# An antibody interface on ribosomal RNA small subunit methyltransferase G

A glutamate on one strand of the target, bacterial ribosomal RNA small subunit methyltransferase G, meets three consecutive CDR-H1 residues of the starting antibody Fv. From there the site extends across neighboring strands and helices to a loop bearing a proline and a leucine. All structures and binding effects described here are computed predictions, and none is an experimental measurement.

Target sequence: MREVVRQAALTATLRRAQVLGYIGTGDIGKYIHHAQAHLQAARPTPNSKWCDLGSGGGLPGLLVALERPDLELTLIDRSVARAKFLENALREIGAAENVEVVTGDASEVAHNPLYRARYDGVFSRSFGPPSATVECAVALLSRGGRLVVSEPPEPSEERWPSGPLGALGFEKLTVVEGPPRFVTMSLANFPESGVPRKWARIRKKPLF

Starting design: VH: QVQLQESGPGLVKPSQTLSLTCSFSGFSFTTGLNIIGWIRQPSGKGLEWLAYIYGDGPTYYNPSLKSRLTISKDTSKNQVSLKITSVTAADTAVYFCARVRSGYLIYWGQGTLVTVSS VL: DIQMTQSTSSLSASVGDRVTITCRASQRISGFLAWYQQKPGKAVKLLIYYASSLQSGVPSRFSGSGSGTDYTLTISSLQQEDFATYFCQQTLSEPPTFGQGTKLEIK

In silico complex, binder last:
């Protein structure tokens, strides 16, 4: 498939995601720009393994698949309907062989040996509160792997407390200034085998 | 079009090494997103997973058989091989290879029967 | 290891019947379950992945449901070509394990 046709297919796919309610009602061009900035903030090394945590309507995952076909990319979403949409979208943009879609709760997927500790990086955009995001992401990362999280325009520094992040195994918290704004952190030490906890525990008793 | 084809010796004597080959086509086997697996089925019995090999190299074995199994690949030939050492009559089965994606056996070969008999 | 149990080893039915085949896991597998169809002389075929997602090329009369430990495969209107053995498999943890199979036969 030609590159121009793939980019048009991405735009059409995102419009369908919008109609289905999988992404917001805003300007598609702005969503694509945000996903491009997310990829730039992540700066994945060639042929590295990355995961889009809670991929939803496919951002940044579908954009990343199109622009970096060298990456081994996994899109995780708990919704059967959204996961099926993503599978179809990947075929339409010509990335079905380079990207897999995993249907499942991220807190359970991260205990599956096929996915645990396998990723050089994790993208996260609107997955959940910071505590839930880091708890699910930390178990997916290999040592030295990076979590790259989309941030609101005016975040509080208290969103990413160093104590709990260090206890999970993270270090090197860095802000990529925006707009759009991102936070990155690197895994120094693997978390305990019980991390992530069951989703109900994560929601009810967040680590911070 | 994805295809997988098993080949093997058909008959192997006890204590010998069983060697199986999976020849495949229709997909790339260079990344960790694709896995080739070996599964066996003794006559009238259920399915038993033997081993996985990832396109980027890692291997995993059924713990109960791990000491006897070796899985390897030759990417230039689109082949995956399985060796089982010190075979006994309990190793008589139909052996399948399959393309695995996300943990699911999405395409299977037809299977090859191996009989262990003196 | 997670044990997968198909309590019915054989099931008789007629063309046109609605058929259900059940599978139970020894612990929660949270929807990480597949259904396969095996016919003599044919390659094994994936029918359902992630408990309820229909594999491409599989007729819509096949459906999967369930959660936690209990899962079902349903054939809404049985066809002649559906007489086969059906296996479930969990994909949550290694080793991946299979049910013992349910053989669906002509009544």
């Amino acid at each position: 498939m030609r590159e121009v046709v793939r980019q048009a297919a991405l735009t059409a796919t995102l419009r369908r995601a919008q109609v289905l309610g999988y992404i917001g009602t805003g300007d598609i061009g702005k969503y694509i720009h945000h996903a491009q900035a997310h990829l730039q903030a992540a700066r994945p090394t060639p042929n590295s393994k990355w995961c889009d945590l809670g991929s939803g309507g496919g951002l940044p995952g579908l954009l990343v698949a199109l622009e970096r076909p060298d990456l081994e990319l996994t899109l995780i979403d708990r919704s059967v309907a959204r996961a099926k949409f993503l599978e179809n979208a990947l075929r339409e943009i010509g990335a079905a062989e380079n990207v897999e879609v995993v249907t499942g709760d991220a807190s359970e997927v991260a205990h599956n040996p096929l996915y645990r500790a396998r990723y050089d990086g994790v993208f996260s955009r609107s997955f959940g509160p910071p505590s839930a995001t880091v708890e699910c992401a930390v178990a997916l990362l290999s040592r030295g792997g990076r979590l790259v999280v989309s941030e609101p325009p005016e975040p509080s520094e208290e969103r990413w407390p160093s104590g709990p992040l260090g206890a999970l195994g993270f270090e090197k918290l860095t802000v990529v200034e925006g707009p759009p704004r991102f936070v990155t952190m690197s895994l120094a030490n693997f978390p305990e085998s019980g991390v992530p906890r069951k989703w109900a525990r994560i929601r009810k008793k967040p680590l911070f | 079009q994805v295809q997988l084809q098993e080949s093997g010796p058909g008959l192997v004597k006890p204590s010998q090494t069983l060697s199986l080959t999976c020849s495949f086509s229709g997909f790339s086997f260079t990344t960790g997103l694709n896995i080739i697996g070996w599964i066996r089925q003794p006559s009238g019995k259920g399915l038993e997973w033997l081993a996985y090999i990832y396109g980027d190299g890692p291997t995993y074995y059924n713990p109960s058989l791990k000491s006897r199994l070796t899985i390897s690949k030759d990417t230039s030939k689109n082949q995956v091989s399985l060796k089982i050492t010190s075979v006994t009559a309990a190793d008589t089965a139909v052996y399948f290879c399959a393309r695995v994606r996300s943990g699911y056996l999405i395409y299977w070969g037809q299977g090859t029967l191996v009989t262990v008999s003196s | 290891d997670i044990q997968m149990t198909q309590s019915t080893s054989s099931l008789s039915a007629s063309v046109g019947d609605r058929v259900t085949i059940t599978c139970r896991a020894s612990q929660r597998i949270s929807g990480f379950l597949a259904w396969y169809q095996q016919k003599p002389g044919k390659a094994v075929k994936l029918l359902i992945y992630y408990a309820s997602s229909l594999q491409s090329g599989v007729p819509s009369r096949f459906s999967g449901s369930g959660s936690g430990t209990d899962y079902t495969l349903t054939i809404s209107s049985l066809q002649q070509e559906d007489f086969a053995t059906y296996f479930c498999q969990q994909t949550l943890s290694e080793p991946p394990t299979f049910g013992q199979g349910t053989k669906l036969e002509i009544k």

Numbering is sequential along each chain. Each mutant is built on and compared with the running best, initially the starting design.

## CDR-H1 and the contacts with the helices

Light-chain S52G, in CDR-L2, is predicted to be severely damaging. Ser52 only grazes target Val80, yet the mutant cannot be placed reliably on the target. So slight a contact does not explain the result, although glycine may loosen the loop.

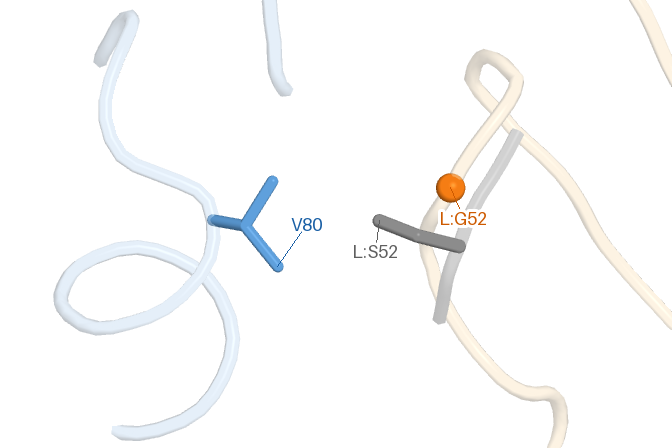
Light-chain S52G beside target Val80, with the old side chain in gray, the new residue in orange and the target in blue. Throughout, dashed lines are the polar contacts of just the one model drawn; only those that persist from model to model count as bonds in the text.

For heavy-chain G32E, in CDR-H1, the predicted effect is strongly negative. The Gly32 backbone hydrogen-bonds to target Glu72, whereas the mutant has no dependable binding geometry. Repulsion between the two carboxylates is a likely cause.

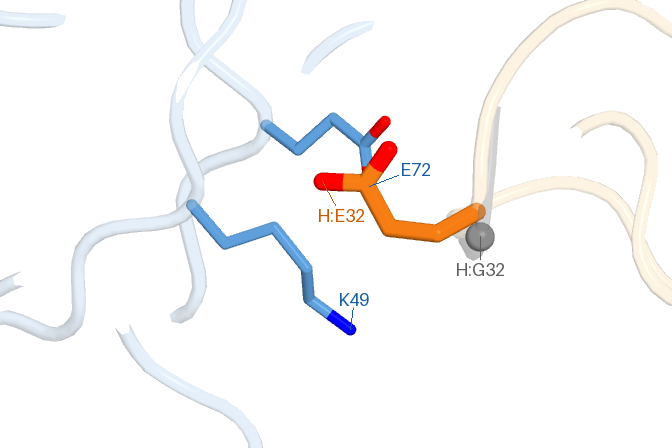
Heavy-chain G32E, overlaid on the earlier pose, with target Lys49 and Glu72.

The adjacent swap, heavy-chain L33F, is computed to be highly unfavorable. Leu33 lies against target Glu72, Asn98, Val99 and Glu100, and with phenylalanine the modelled complex becomes uncertain. A larger, rigid ring may fit this surface poorly.

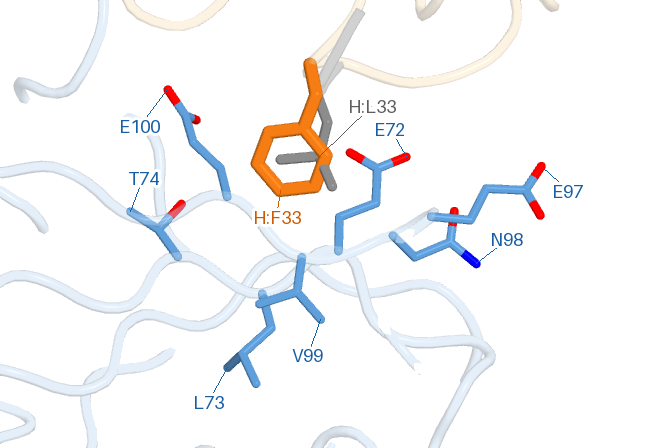
Heavy-chain L33F among target Glu72, Asn98, Val99 and Glu100.

In CDR-H3, heavy-chain R99I is predicted to be very damaging. Arg99 forms a salt bridge with target Glu97, which isoleucine has neither the charge nor the reach to replace. That loss plausibly explains why no convincing complex emerges.

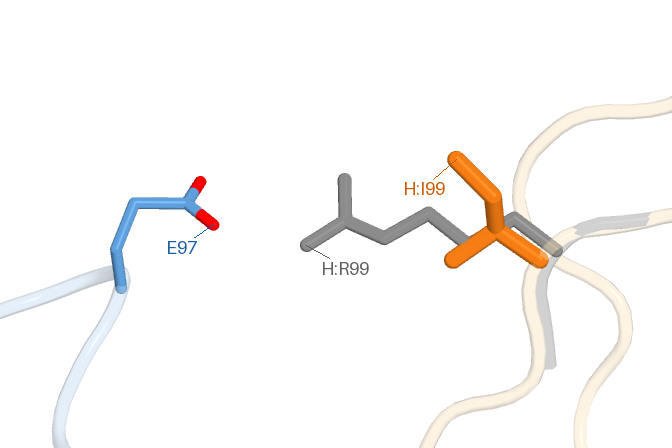
Heavy-chain R99I, overlaid on the earlier pose, with target Glu97.

Light-chain S30R, in CDR-L1, has a strongly negative predicted effect. Ser30 hydrogen-bonds to target Glu108, but the mutant's placement is unresolved. Although arginine complements the glutamate's charge, it may be too long for this position.

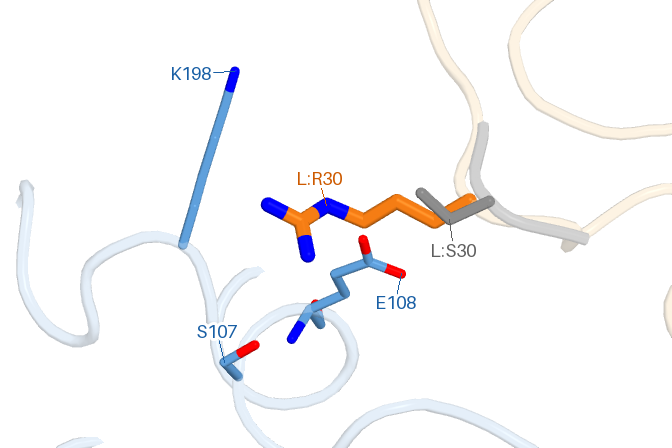
Light-chain S30R, overlaid on the earlier pose, with target Ser107, Glu108 and Lys198.

Heavy-chain L33R is computed to be very unfavorable. Leucine's contacts with target Glu72 and Asn98 through Glu100 give way to an unreliable pose, despite the acidic surroundings. Taken with phenylalanine, this suggests that the position needs leucine's compact, nonpolar shape.

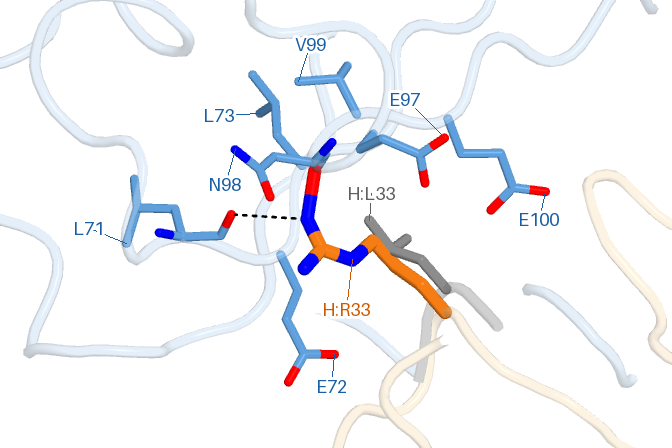
Heavy-chain L33R among target Glu72, Glu97, Asn98, Val99 and Glu100.

Heavy-chain G32H is predicted to be damaging. Histidine keeps glycine's backbone hydrogen bond to target Glu72, adds a side-chain bond to it and rests against both Glu72 and Lys49. Elsewhere, heavy-chain Ser102 gains a hydrogen bond to the target Val101 backbone, and light-chain Tyr50 shifts from target Val102 to Val80 and Gly104. These contacts do not explain the decline, though a bulky residue may strain CDR-H1. The starting design remains the running best.

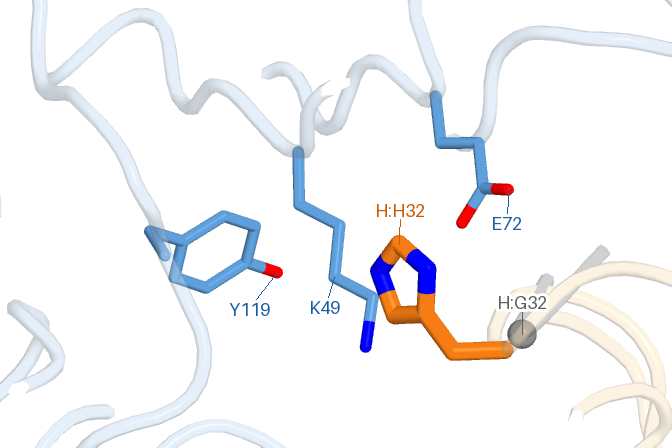
Heavy-chain G32H with target Lys49, Glu72 and Tyr119.

## Packing across the strands and the Pro113–Leu114 loop

Heavy-chain Y54F, in CDR-H2, is predicted to be highly advantageous and is carried forward. Both rings lie against target Leu114, so removing the hydroxyl may spare the cost of burying a polar group beside a nonpolar side chain. Heavy-chain Ser102 and light-chain Tyr50 change contacts just as they do with G32H, making those shifts unlikely to explain the gain alone.

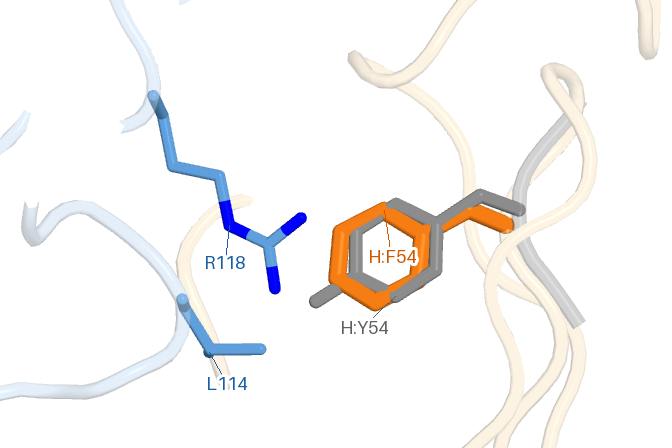
Heavy-chain Y54F with target Leu114 and Arg118.

The predicted effect of heavy-chain T31L, in CDR-H1, is positive, and the swap joins the running best. Threonine contacts target Glu72, while the longer leucine also reaches Asn98. Heavy-chain Leu33 gains a backbone hydrogen bond to target Glu72, and heavy-chain Phe54 and Tyr60 pick up target Arg118 and Pro113, respectively. Heavy-chain Asp56 also no longer sits close to the like charge of Glu72. The benefit may therefore come from better seating of both CDR-H1 and CDR-H2.

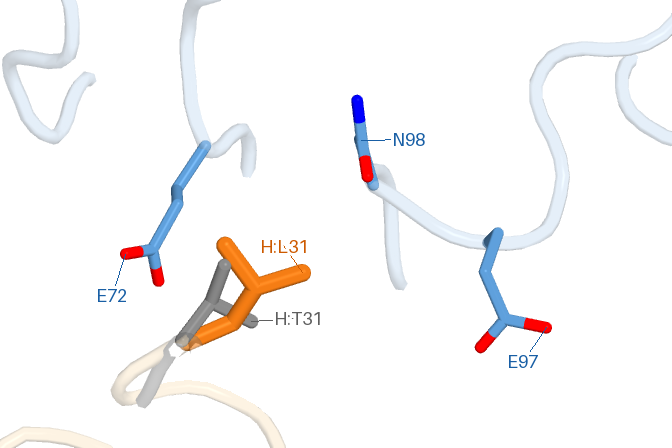
Heavy-chain T31L with target Glu72, Glu97 and Asn98.

Light-chain Y50W, in CDR-L2, is computed to be strongly unfavorable. Tyrosine covers target Val80, Thr103 and Gly104. Tryptophan keeps only Thr103 of these and reaches Ala83, Glu87, Val101 and Val102. Although heavy-chain Arg101 gains a hydrogen bond to the target Glu97 backbone, light-chain Phe32 loses target Glu108 and light-chain Leu54 loses its backbone bond to target Lys84. The larger ring appears to gain contact at its neighbors' expense.

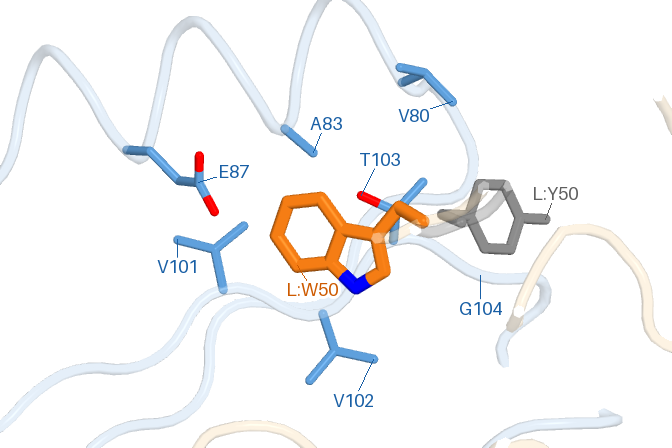
Light-chain Y50W with target Val80, Ala83, Glu87 and Val101 through Gly104.

In CDR-L3, light-chain E94L is computed to be favorable and is retained. Both side chains touch target Pro113, and no other contacts change. Leucine probably suits the nonpolar proline ring better than a carboxylate, which is costly to withdraw from water.

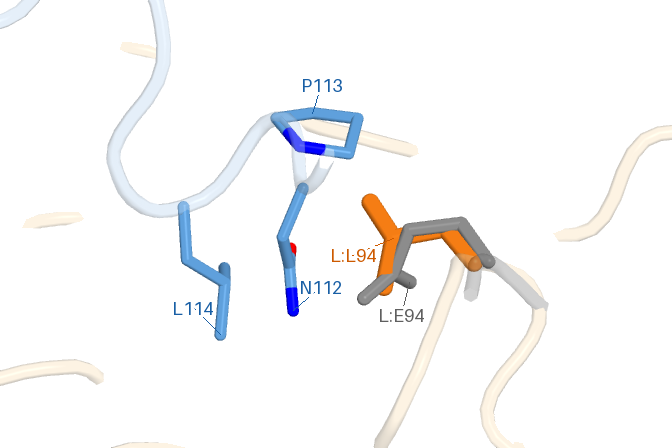
Light-chain E94L with target Asn112, Pro113 and Leu114.

Heavy-chain Y60F, in CDR-H2, is predicted to be tolerated, but offers no clear gain and is not kept. Either ring rests on target Pro113, suggesting that the hydroxyl matters little here.

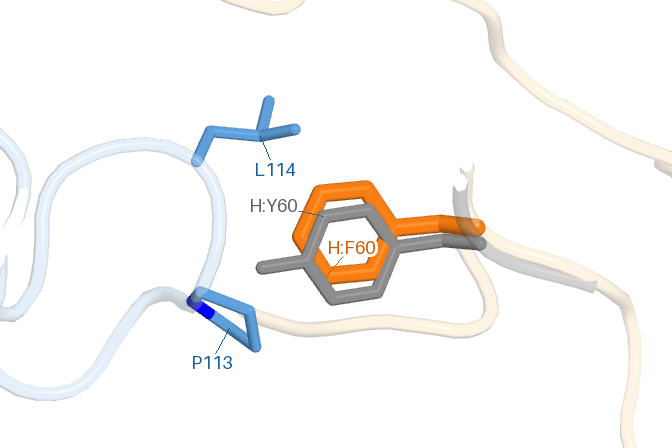
Heavy-chain Y60F with target Pro113 and Leu114.

## Around Val80, Lys49 and the CDR-H2 face

For light-chain S53D, in CDR-L2, the predicted effect is sharply negative. Serine brushes target Val80 and Lys84, while aspartate makes similarly faint contact with Val80 and Thr103. These contacts leave the penalty unexplained, although an unpaired charge at the interface could contribute.

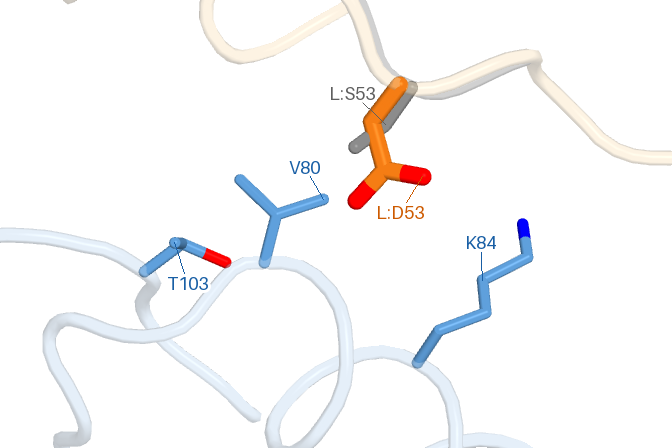
Light-chain S53D with target Val80, Lys84 and Thr103.

Heavy-chain Y60L is computed to be neutral, so Tyr60 stays. Leucine preserves the contact with target Pro113, as phenylalanine does, which implies that nonpolar surface suffices without an aromatic ring.

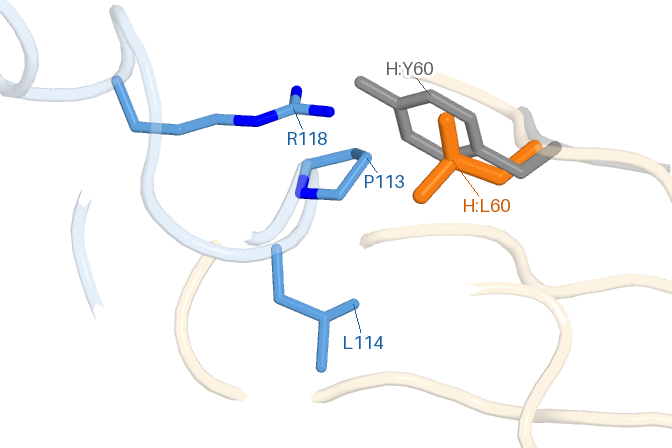
Heavy-chain Y60L with target Pro113, Leu114 and Arg118.

Heavy-chain D56T, also in CDR-H2, has essentially no predicted effect and is not adopted. The salt bridge to target Lys49 becomes a hydrogen bond, and the heavy-chain Gly103 backbone gains a bond to target Tyr115. Either the charge pair contributes little or the new bonds compensate for it.

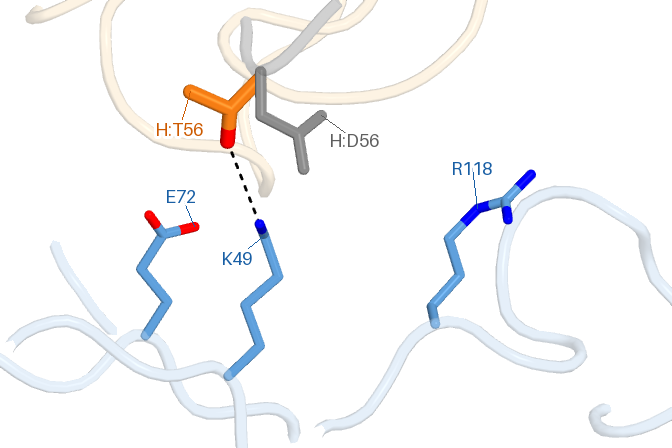
Heavy-chain D56T with target Lys49, Glu72 and Arg118.

Heavy-chain G32A is predicted to be tolerated, leaving the running best unchanged. Alanine retains the backbone hydrogen bond to target Glu72 and adds contact with Lys49. The position seems to accept a methyl group more readily than glutamate or histidine, though those swaps belong to an earlier background.

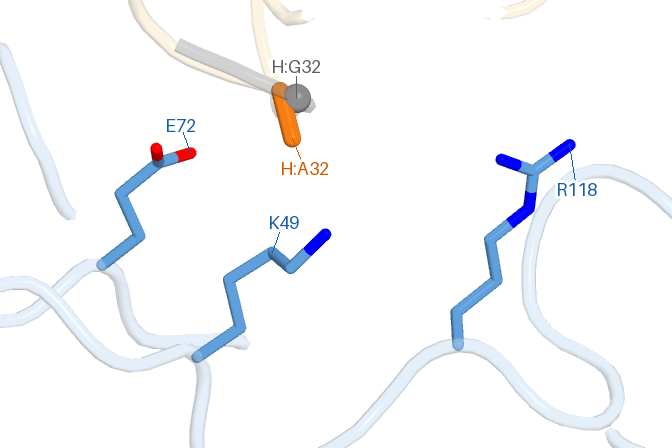
Heavy-chain G32A with target Lys49, Glu72 and Arg118.

Heavy-chain Y52N, in CDR-H2, is predicted to be severely damaging. Tyrosine sits against target Leu114, whereas asparagine finds no stable partner. Heavy-chain Leu33 loses target Glu100, and hydrogen bonds disappear between heavy-chain Ser102 and target Val101 and between light-chain Leu92 and target Asn112. A new bond from heavy-chain Arg101 to the target Glu97 backbone does not make up the difference. The ring may help position the wider interface.

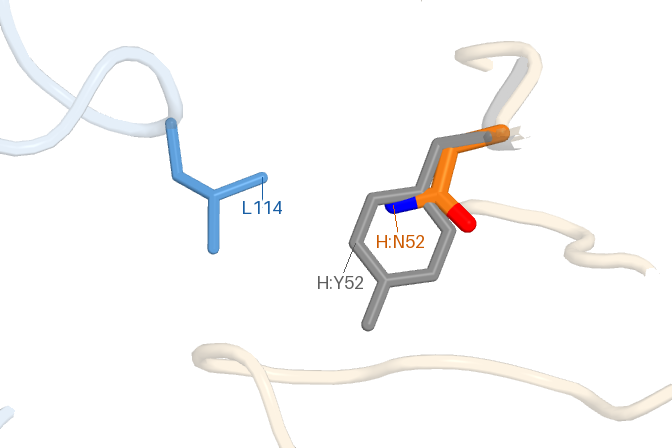
Heavy-chain Y52N with target Leu114.

## The interface as a whole

The overall best design combines heavy-chain T31L+Y54F with light-chain E94L and is computed to be far more favorable than the start.

Final design: VH: QVQLQESGPGLVKPSQTLSLTCSFSGFSFTLGLNIIGWIRQPSGKGLEWLAYIFGDGPTYYNPSLKSRLTISKDTSKNQVSLKITSVTAADTAVYFCARVRSGYLIYWGQGTLVTVSS VL: DIQMTQSTSSLSASVGDRVTITCRASQRISGFLAWYQQKPGKAVKLLIYYASSLQSGVPSRFSGSGSGTDYTLTISSLQQEDFATYFCQQTLSLPPTFGQGTKLEIK

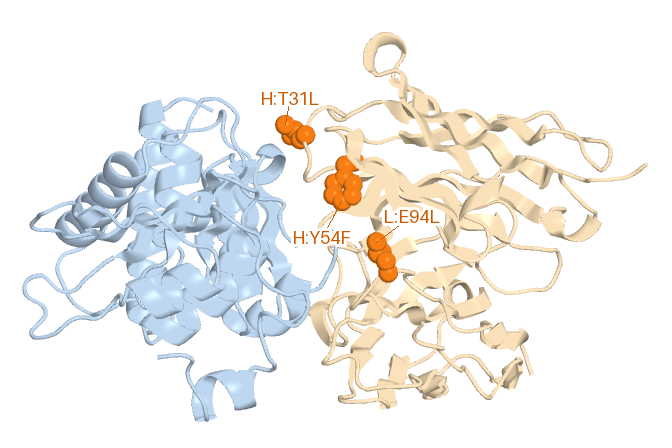
The final complex, with the target in pale blue, the binder in pale orange and the side chains of heavy-chain T31L+Y54F and light-chain E94L as orange spheres.

The predictions favor nonpolar side chains over the target's Pro113–Leu114 loop. Leu114 is best served by aromatic rings at heavy-chain positions 52 and 54, the latter without a hydroxyl. Pro113 suits light-chain Leu94 and accepts tyrosine, phenylalanine or leucine at heavy-chain position 60. Near target Glu72 and Asn98, the preferred arrangement is heavy-chain Leu31 and Leu33 with glycine or alanine between them.

Among the polar contacts, the predictions favor keeping heavy-chain Arg99 opposite target Glu97 and light-chain Ser30 opposite target Glu108, while heavy-chain position 56 can meet target Lys49 with aspartate or threonine. They also support retaining light-chain Tyr50, Ser52 and Ser53. They weigh against enlarging heavy-chain Leu33 or light-chain Tyr50, placing an acid at heavy-chain position 32 or light-chain position 53, and introducing arginine merely because a target glutamate is near.